The starting design is a 112-residue nanobody (VHH), modelled against a cold shock domain-containing protein from a Caldilineaceae bacterium. Residues are numbered sequentially along each chain, not by an antibody scheme. All structures and outcomes described here come from computation, and none has been measured.

Target sequence: MSKPKLQDQTLFCSRCGISFVWSVQEQDADGAAEGNTTPRFCPGCRYLLPGENRERGLVKWYNVRKRYGFITRAEGADLFVHGSALSKASRLHPGDLVEFDVEADPRGPTARSVKILVQADKSVT

Starting nanobody: EVQLVESGGGLVQAGGSLRLSCVASGISIGDSPNAWYRQPPGNERDWVATIVEEFTAYADSVKGRFTVSRDNAKNTLYLQMNSLEPEDTATYYCWDNDAEIWGQGTLVTVSS

Here is the predicted structure of the unmutated complex.
């Protein structure tokens, strides 16, 4: 029963900069004593983030004829995406908000299991 | 019969520049996504940059210092490396997506 004593901690959100409390109850549930990482985002920003192991980004461009393009992320390198990673859509548009997994690929880091969360405004399809 | 051959590696002092070339034969690189990778001594092969059509992406560690480009008339992929640091020391490889082949590599050594 030799666990470190937990105390409420004040952390700063990496996205918006606001301070927030990481309570003892949250730390215990998060497994902080077992070496899990501290939260990077405040509760508000966590609501806007994707589920576990998923990322979000904006489509930078997409070549419909060749079925590939790039996605820009808040952190990390731009991601390659091929149309085969799309589940329901036949294409992407610049500015689409998407959610995806990231995998290593000889073409560089690549998006998989891409879902469109919000379509960009467009004048033509 | 299909191959990629890298060249342009060598010894350079920190802060210097090198331009690597990757000449393709038996295929046209202009029809394929291409990438540069590097393998530091004793480490795994790391992605450096990708070019698809006229669009490029870079690893965070090289962004702003390295530029990937292609000359389709010469069937050649380039990597311009500026502001080199000792951590850039590695064997650099080019890769072609459609042929799924690697080049033989060219060694870049950056001295402090």
């Amino acid at each position: 029963m030799s666990k470190p004593k937990l105390q409420d901690q004040t952390l700063f959100c990496s996205r918006c900069g606001i301070s927030f409390v990481w309570s003892v109850q949250e730390q215990d549930a998060d497994g902080a004593a077992e070496g899990n990482t501290t939260p990077r985002f405040c509760p508000g920003c966590r609501y806007l983030l994707p589920g576990e192991n998923r990322e979000r980004g904006l489509v930078k461009w997409y070549n419909v004829r060749k079925r590939y393009g790039f996605i820009t992320r808040a952190e990390g390198a731009d991601l390659f995406v091929h149309g085969s990673a799309l589940s329901k859509a036949s294409r992407l548009h610049p500015g689409d908000l998407v959610e995806f997994d990231v995998e290593a690929d000889p073409r560089g880091p690549t998006a998989r299991s891409v879902k469109i969360l919000v379509q960009a405004d467009k004048s033509v399809t | 019969e299909v191959q990629l051959v890298e060249s342009g590696g060598g010894l350079v002092q920190a802060g210097g520049s090198l331009r690597l070339s990757c000449v393709a034969s038996g295929i046209s690189i202009g029809d394929s996504p291409n990438a540069w990778y590097r393998q530091p001594p004793g480490n795994e092969r790391d992605w450096v940059a990708t070019i698809v059509e006229e669009f490029t992406a870079y690893a965070d560690s090289v962004k702003g210092r390295f530029t990937v480009s292609r000359d389709n008339a010469k069937n050649t992929l380039y990597l311009q490396m500026n502001s080199l640091e000792p951590e850039d020391t590695a064997t650099y490889y080019c890769w072609d997506n459609d042929a799924e082949i690697w080049g033989q590599g060219t060694l870049v050594t950056v001295s402090s």

The binder covers two neighboring parts of the target. The first is an aromatic patch on the target's strands, formed by W61, Y68, F70 and F80. CDR2 lies across it, with V52 against Y68, F70 and F80, F55 against W61 and F70, and A57 against F70. The binder's E53 hydrogen bonds to Y68 and rests against the target's K66.

The second is the target loop from D105 to G108. The binder's Y37 hydrogen bonds to the backbone of D105 and P106, and its T50 to that of R107. Framework residue W47 lies on the target's A77, G108 and P109. In CDR3, W95 meets P106 and N97 meets R107, while P33 in CDR1 spans the two parts, touching Y68 and R107. This nanobody is the first working design, and a mutation is carried forward only when the design containing it improves on the working design.

E53D and F55Y, when placed in the working design, are predicted to shift binding unfavorably. Both mutations fall in CDR2, one shortening the acid that reaches the target's Y68 and the other adding a hydroxyl to the ring on W61 and F70. The design has no reliable pose, so new contacts cannot explain the loss, and neither mutation can be singled out.

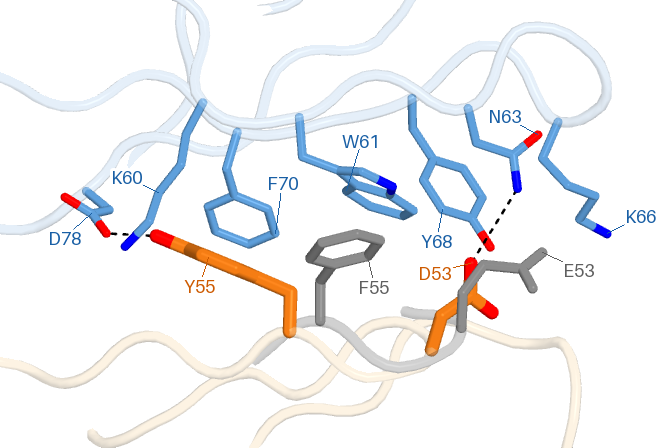
F55Y and E53D near the target's W61, K66, Y68 and F70, with old side chains in gray, new ones in orange and target residues in blue. Throughout, dashed lines are the polar contacts of just the one model drawn; only those that persist from model to model count as bonds in the text.

Our model suggests that P33V together with E53D enhances recognition of the target. V33 keeps the proline's contacts with the target's Y68 and R107 and also reaches F80, which the binder's V52 now leaves. The shorter D53 gives up K66 and the hydrogen bond to Y68, only grazing W61 and N63. A branched hydrophobic side chain plausibly suits the aromatic patch, although the gain belongs to the pair. Both mutations enter the working design.

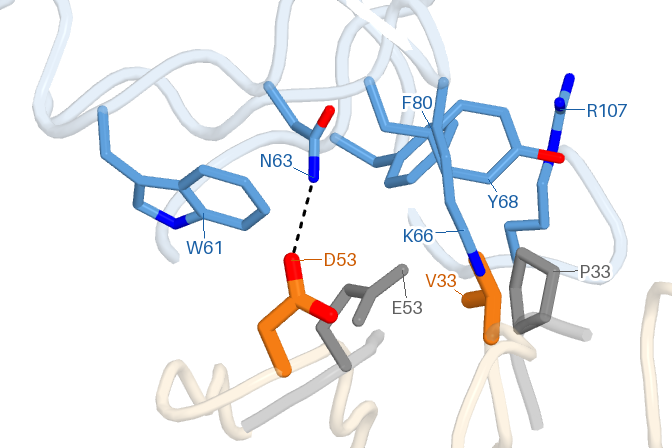
E53D and P33V beside the target's W61, N63, K66, Y68, F80 and R107.

Assuming the binder acquires S32W and A57F, the complex is expected to be much less stable. S32 in CDR1 has no steady contact with the target, whereas A57 sits directly on the target's F70. A phenyl ring may not fit where a methyl group did, but no dependable pose emerges, and the tryptophan could also be responsible.

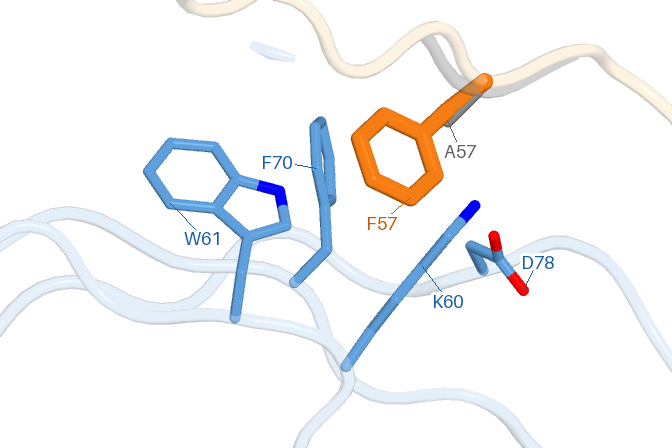
A57F, laid onto the earlier design's pose, near the target's K60, W61, F70 and D78.

Placing V33P and F55I in the working design gives a large unfavorable shift in predicted binding. The first restores the proline that did not reach the target's F80, and the second replaces the flat ring on W61 and F70 with a chain branched close to the backbone. Either could disturb packing on the aromatic patch, and the pose is too uncertain to say which.

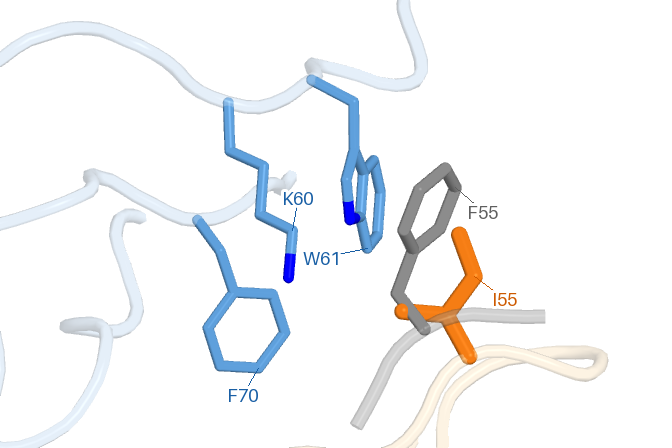
F55I beside the target's K60, W61 and F70.

The model suggests that V52A enhances recognition. In the working design, V52 touches the target's W61, Y68 and F70. Alanine retains Y68 and F70, and the neighboring D53 settles against W61. A smaller side chain may let CDR2 sit more closely on the rings, so removing atoms can help even on a hydrophobic surface. V52A is carried forward.

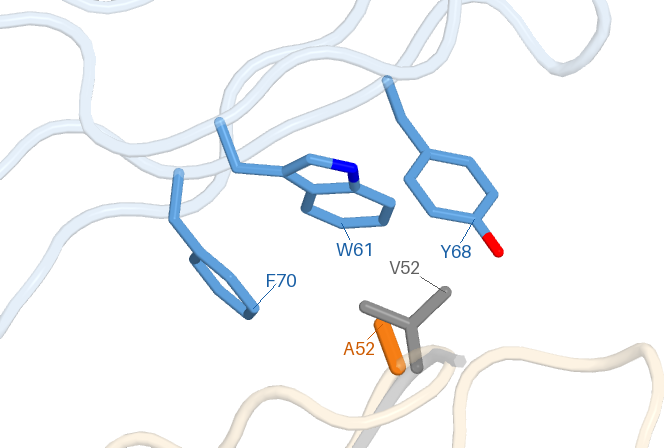
V52A among the target's W61, Y68 and F70.

If the binder acquires T50W and N97H, the modelled complex becomes far less stable. Both positions face the target's R107, with T50 hydrogen bonding to its backbone and N97 lying against it. Tryptophan lacks threonine's hydroxyl and needs much more room, while histidine brings another ring to the same area. Crowding is a reasonable guess, but the design cannot be placed with confidence.

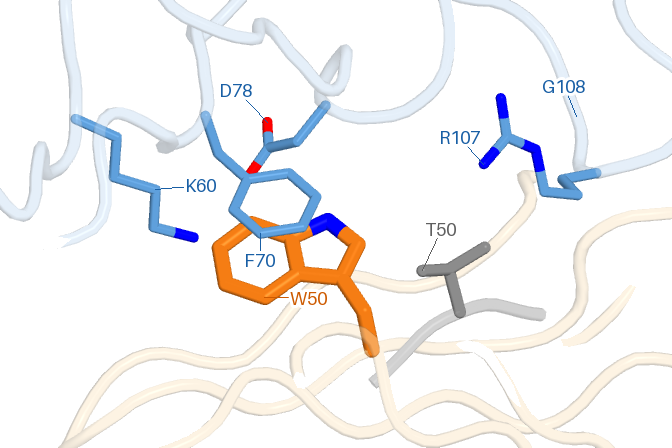
T50W near the target's F70, D78, R107 and G108.

F55L, placed alone in the working design, shifts predicted binding unfavorably. Leucine still touches the target's W61 and F70, and the binder's D53 even regains contact with K66 and a hydrogen bond to Y68. The contacts therefore do not account for the loss. Perhaps leucine's short, forked side chain covers the two rings less well than phenylalanine does. F55 stays.

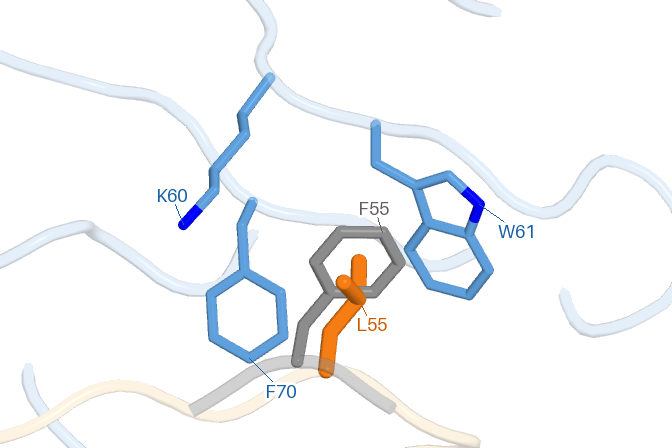
F55L beside the target's K60, W61 and F70.

Our model suggests that V33T with F55M severely hinders recognition. Threonine has nearly the shape of valine but puts a hydroxyl where V33 meets the target's Y68, F80 and R107. Methionine replaces the ring on W61 and F70 with a flexible chain. Burying a hydroxyl without a partner could be costly, though with two mutations and no trustworthy pose this remains an inference.

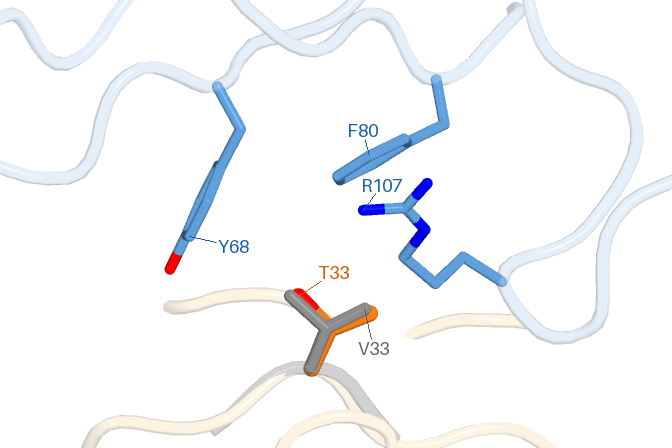
V33T, laid onto the earlier design's pose, near the target's Y68, F80 and R107.

With W95F, the complex is expected to be less stable. The CDR3 tryptophan of the working design lies against both P106 and R107 of the target, while phenylalanine keeps only P106. Aromatic faces pack well against proline, but the smaller ring offers less surface and has no polar group, and either difference may matter. The mutation is not kept.

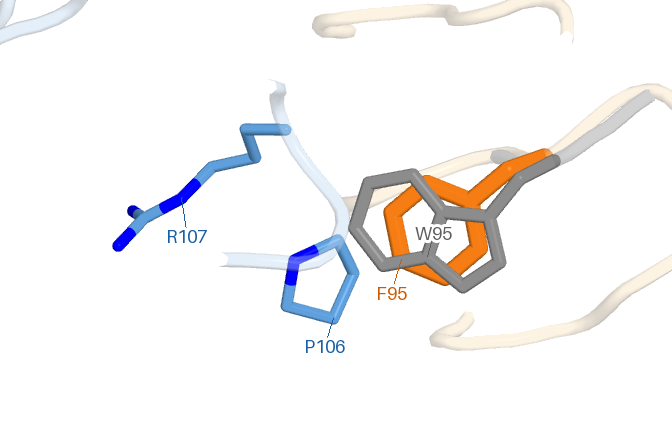
W95F beside the target's P106 and R107.

W95Y and N97D, when placed in the working design, are predicted to shift binding favorably. Like phenylalanine, Y95 touches only the target's P106. D97, however, keeps the asparagine's packing on R107 and adds a salt bridge to it, and the binder's D53 recovers its hydrogen bond to Y68. Pairing a carboxylate with the arginine is the likeliest source of the gain, although the two mutations are not separated here. Both are carried forward.

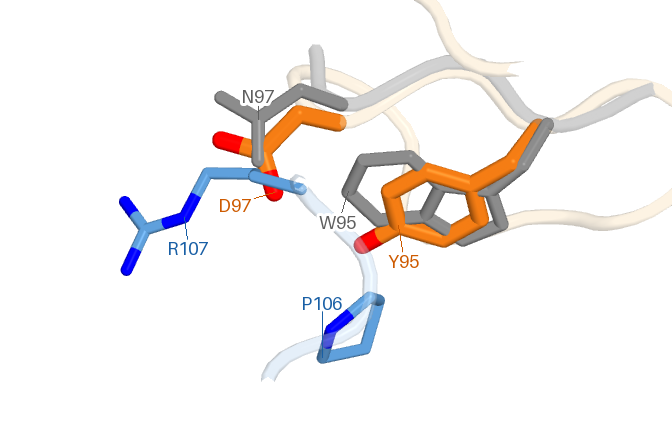
W95Y and N97D beside the target's P106 and R107.

The model suggests that F55Y, now made alone, does not appreciably affect recognition. Tyrosine lies on the target's W61 and F70 just as phenylalanine does, and its hydroxyl finds no evident partner. Its earlier pairing with E53D fared worse, but in the present background the extra hydroxyl appears to be tolerated. With nothing gained, the working design keeps F55.

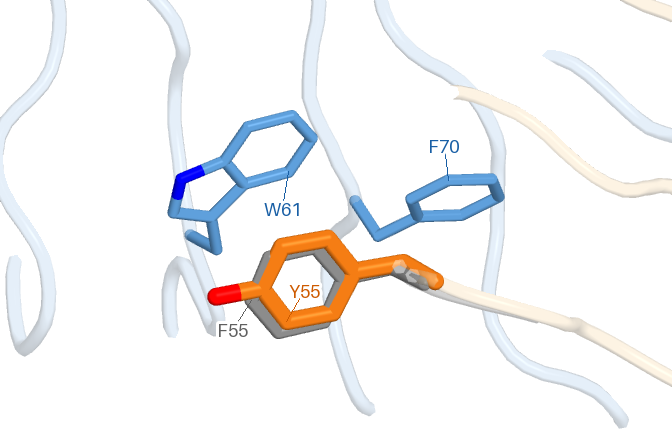
F55Y against the target's W61 and F70.

Assuming the binder acquires F55I and Y95P, the predicted complex is much less stable. The pair removes a ring from each part of the interface, one from the target's W61 and F70 and the other from P106. Proline may also distort the backbone at the base of CDR3. No reliable pose is found. Both designs containing I55 fare badly, but each has a second mutation that could be the cause.

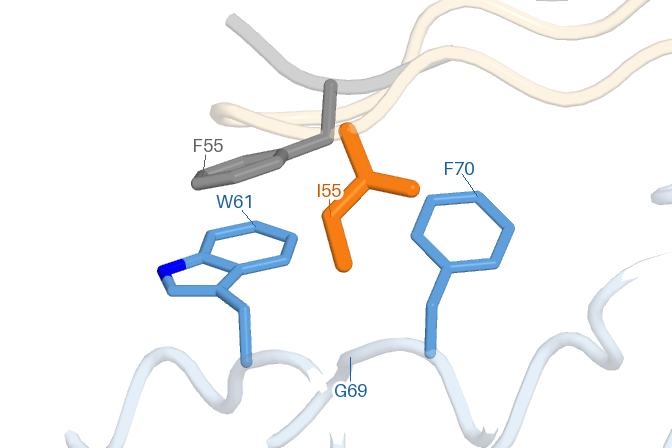
F55I, laid onto the earlier design's pose, near the target's W61, G69 and F70.

F55M and Y95W, placed together in the working design, leave predicted binding about where it was. M55 keeps the target's W61 and F70 and extends to K60, while W95 rests on P106 as tyrosine does. Unless the two effects cancel, a long, pliable side chain can stand in for the ring at position 55. That points toward V33T as the trouble in the earlier M55 design, and the result also hints that N97D mattered more than W95Y. Neither mutation is kept.

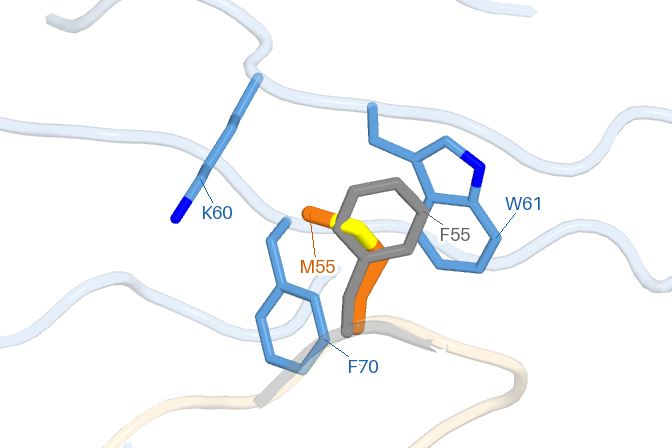
F55M beside the target's K60, W61 and F70.

Our model suggests that T56G enhances recognition. This CDR2 position is at the fringe of the interface, where threonine only brushes the target's K60 and D78, and glycine only brushes K60 and F70. Such faint contacts do not explain the gain. Glycine may allow a backbone shape that better seats its neighbors, F55 and A57, on the target's F70. T56G joins the working design.

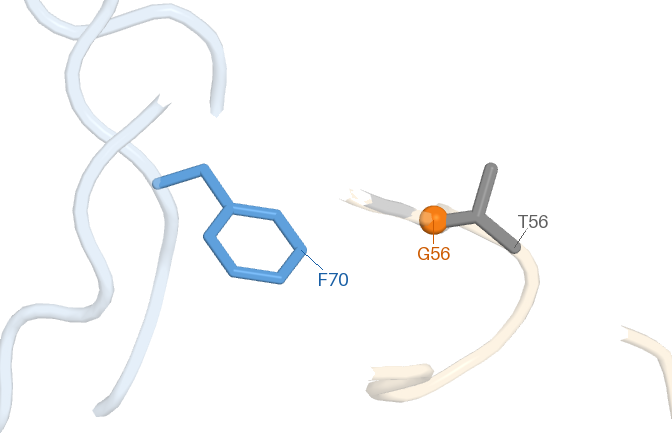
T56G near the target's F70.

If the binder then acquires G56W, the complex is expected to be less stable. For all its size, tryptophan makes only glancing contact with the target's K60, F70 and D78. It seems to give up glycine's backbone freedom without gaining useful packing, which agrees with glycine's advantage over threonine. G56 stays.

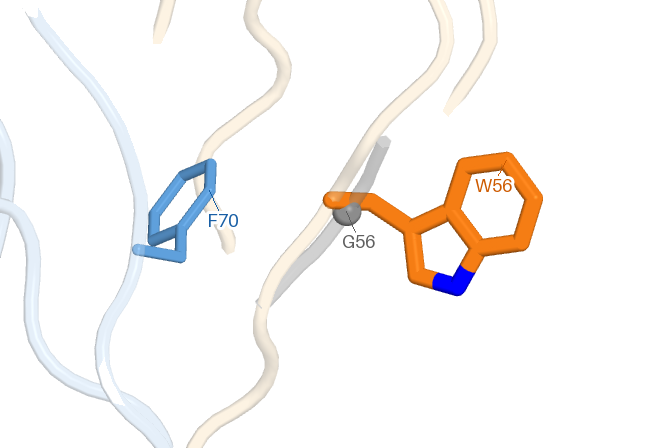
G56W near the target's F70.

A57Q and D97Y, when placed in the working design, shift predicted binding sharply for the worse. Glutamine puts a longer, polar side chain where alanine meets the target's F70, and tyrosine removes the charge that pairs with R107. Both changes are plausible liabilities, but without a dependable pose their shares of the loss are unknown.

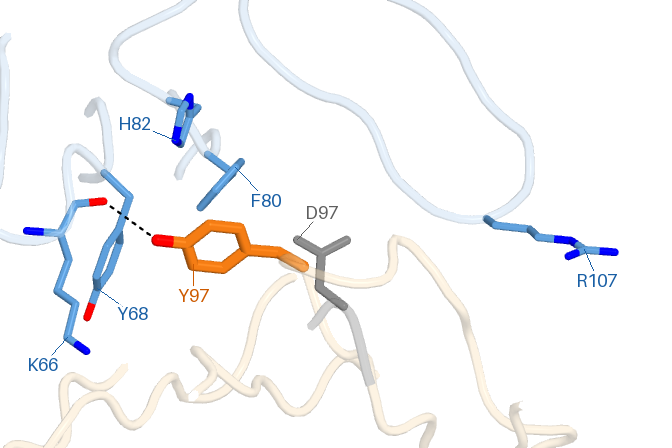
D97Y near the target's K66, Y68, F80, H82 and R107.

The model suggests that D31E with Y95R greatly hinders recognition. In the working design, D31 of CDR1 forms a salt bridge with the target's K66, and glutamate keeps that charge at a longer reach. Arginine replaces the ring on the target's P106 and brings a positive charge close to R107. It looks the more disruptive mutation, but the pose is unresolved and neither is tested alone.

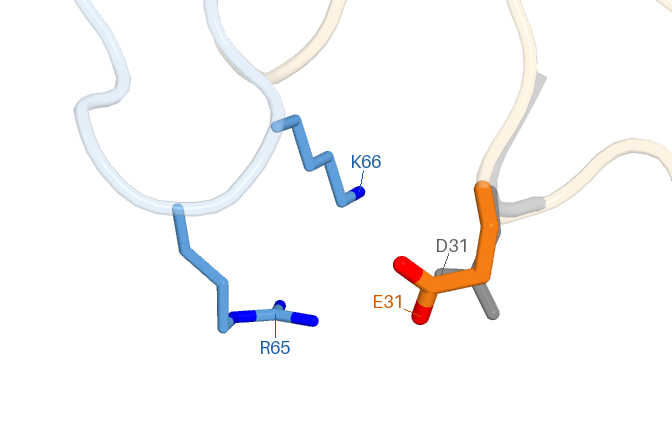
D31E, laid onto the earlier design's pose, near the target's R65 and K66.

The best design overall carries P33V, V52A, E53D, T56G, W95Y and N97D. It is predicted to bind far better than the starting nanobody, and its interface is modelled with confidence. In this complex the binder's D53 packs against the target's W61 and Y68, hydrogen bonds to N63 and Y68, and joins D31 in pairing with K66. The binder's T50 also lies on F70, and its framework residue D60 touches the target's G76.

Final nanobody: EVQLVESGGGLVQAGGSLRLSCVASGISIGDSVNAWYRQPPGNERDWVATIADEFGAYADSVKGRFTVSRDNAKNTLYLQMNSLEPEDTATYYCYDDDAEIWGQGTLVTVSS

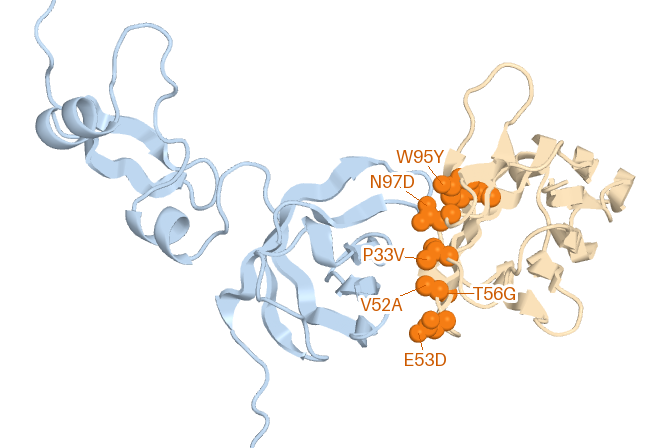
The whole final complex, with the target in pale blue, the binder in pale orange and the side chains that differ from the start as orange spheres.

Against this target, the predictions favor compact hydrophobic residues on the aromatic patch, with valine at binder position 33 and alanine at 52 and 57. Position 55 covers the target's W61 and F70 with phenylalanine, tyrosine or apparently methionine, and glycine is preferred beside it at 56. Around the patch, the favored design answers the target's positive charges with aspartates, at 31 and 53 for K66 and at 97 for R107. The target's loop is held by the binder's Y37 and W47, which were never varied, by the backbone hydrogen bond from T50, and by tyrosine or tryptophan at 95.

The predictions disfavor leucine at binder position 55, tryptophan at 56 and, at least alongside N97, phenylalanine at 95. Evidence from paired mutations is less certain, but it argues against bulk at 32, 50 and 57, threonine or proline at 33, isoleucine at 55, proline or arginine at 95, and a ring at 97.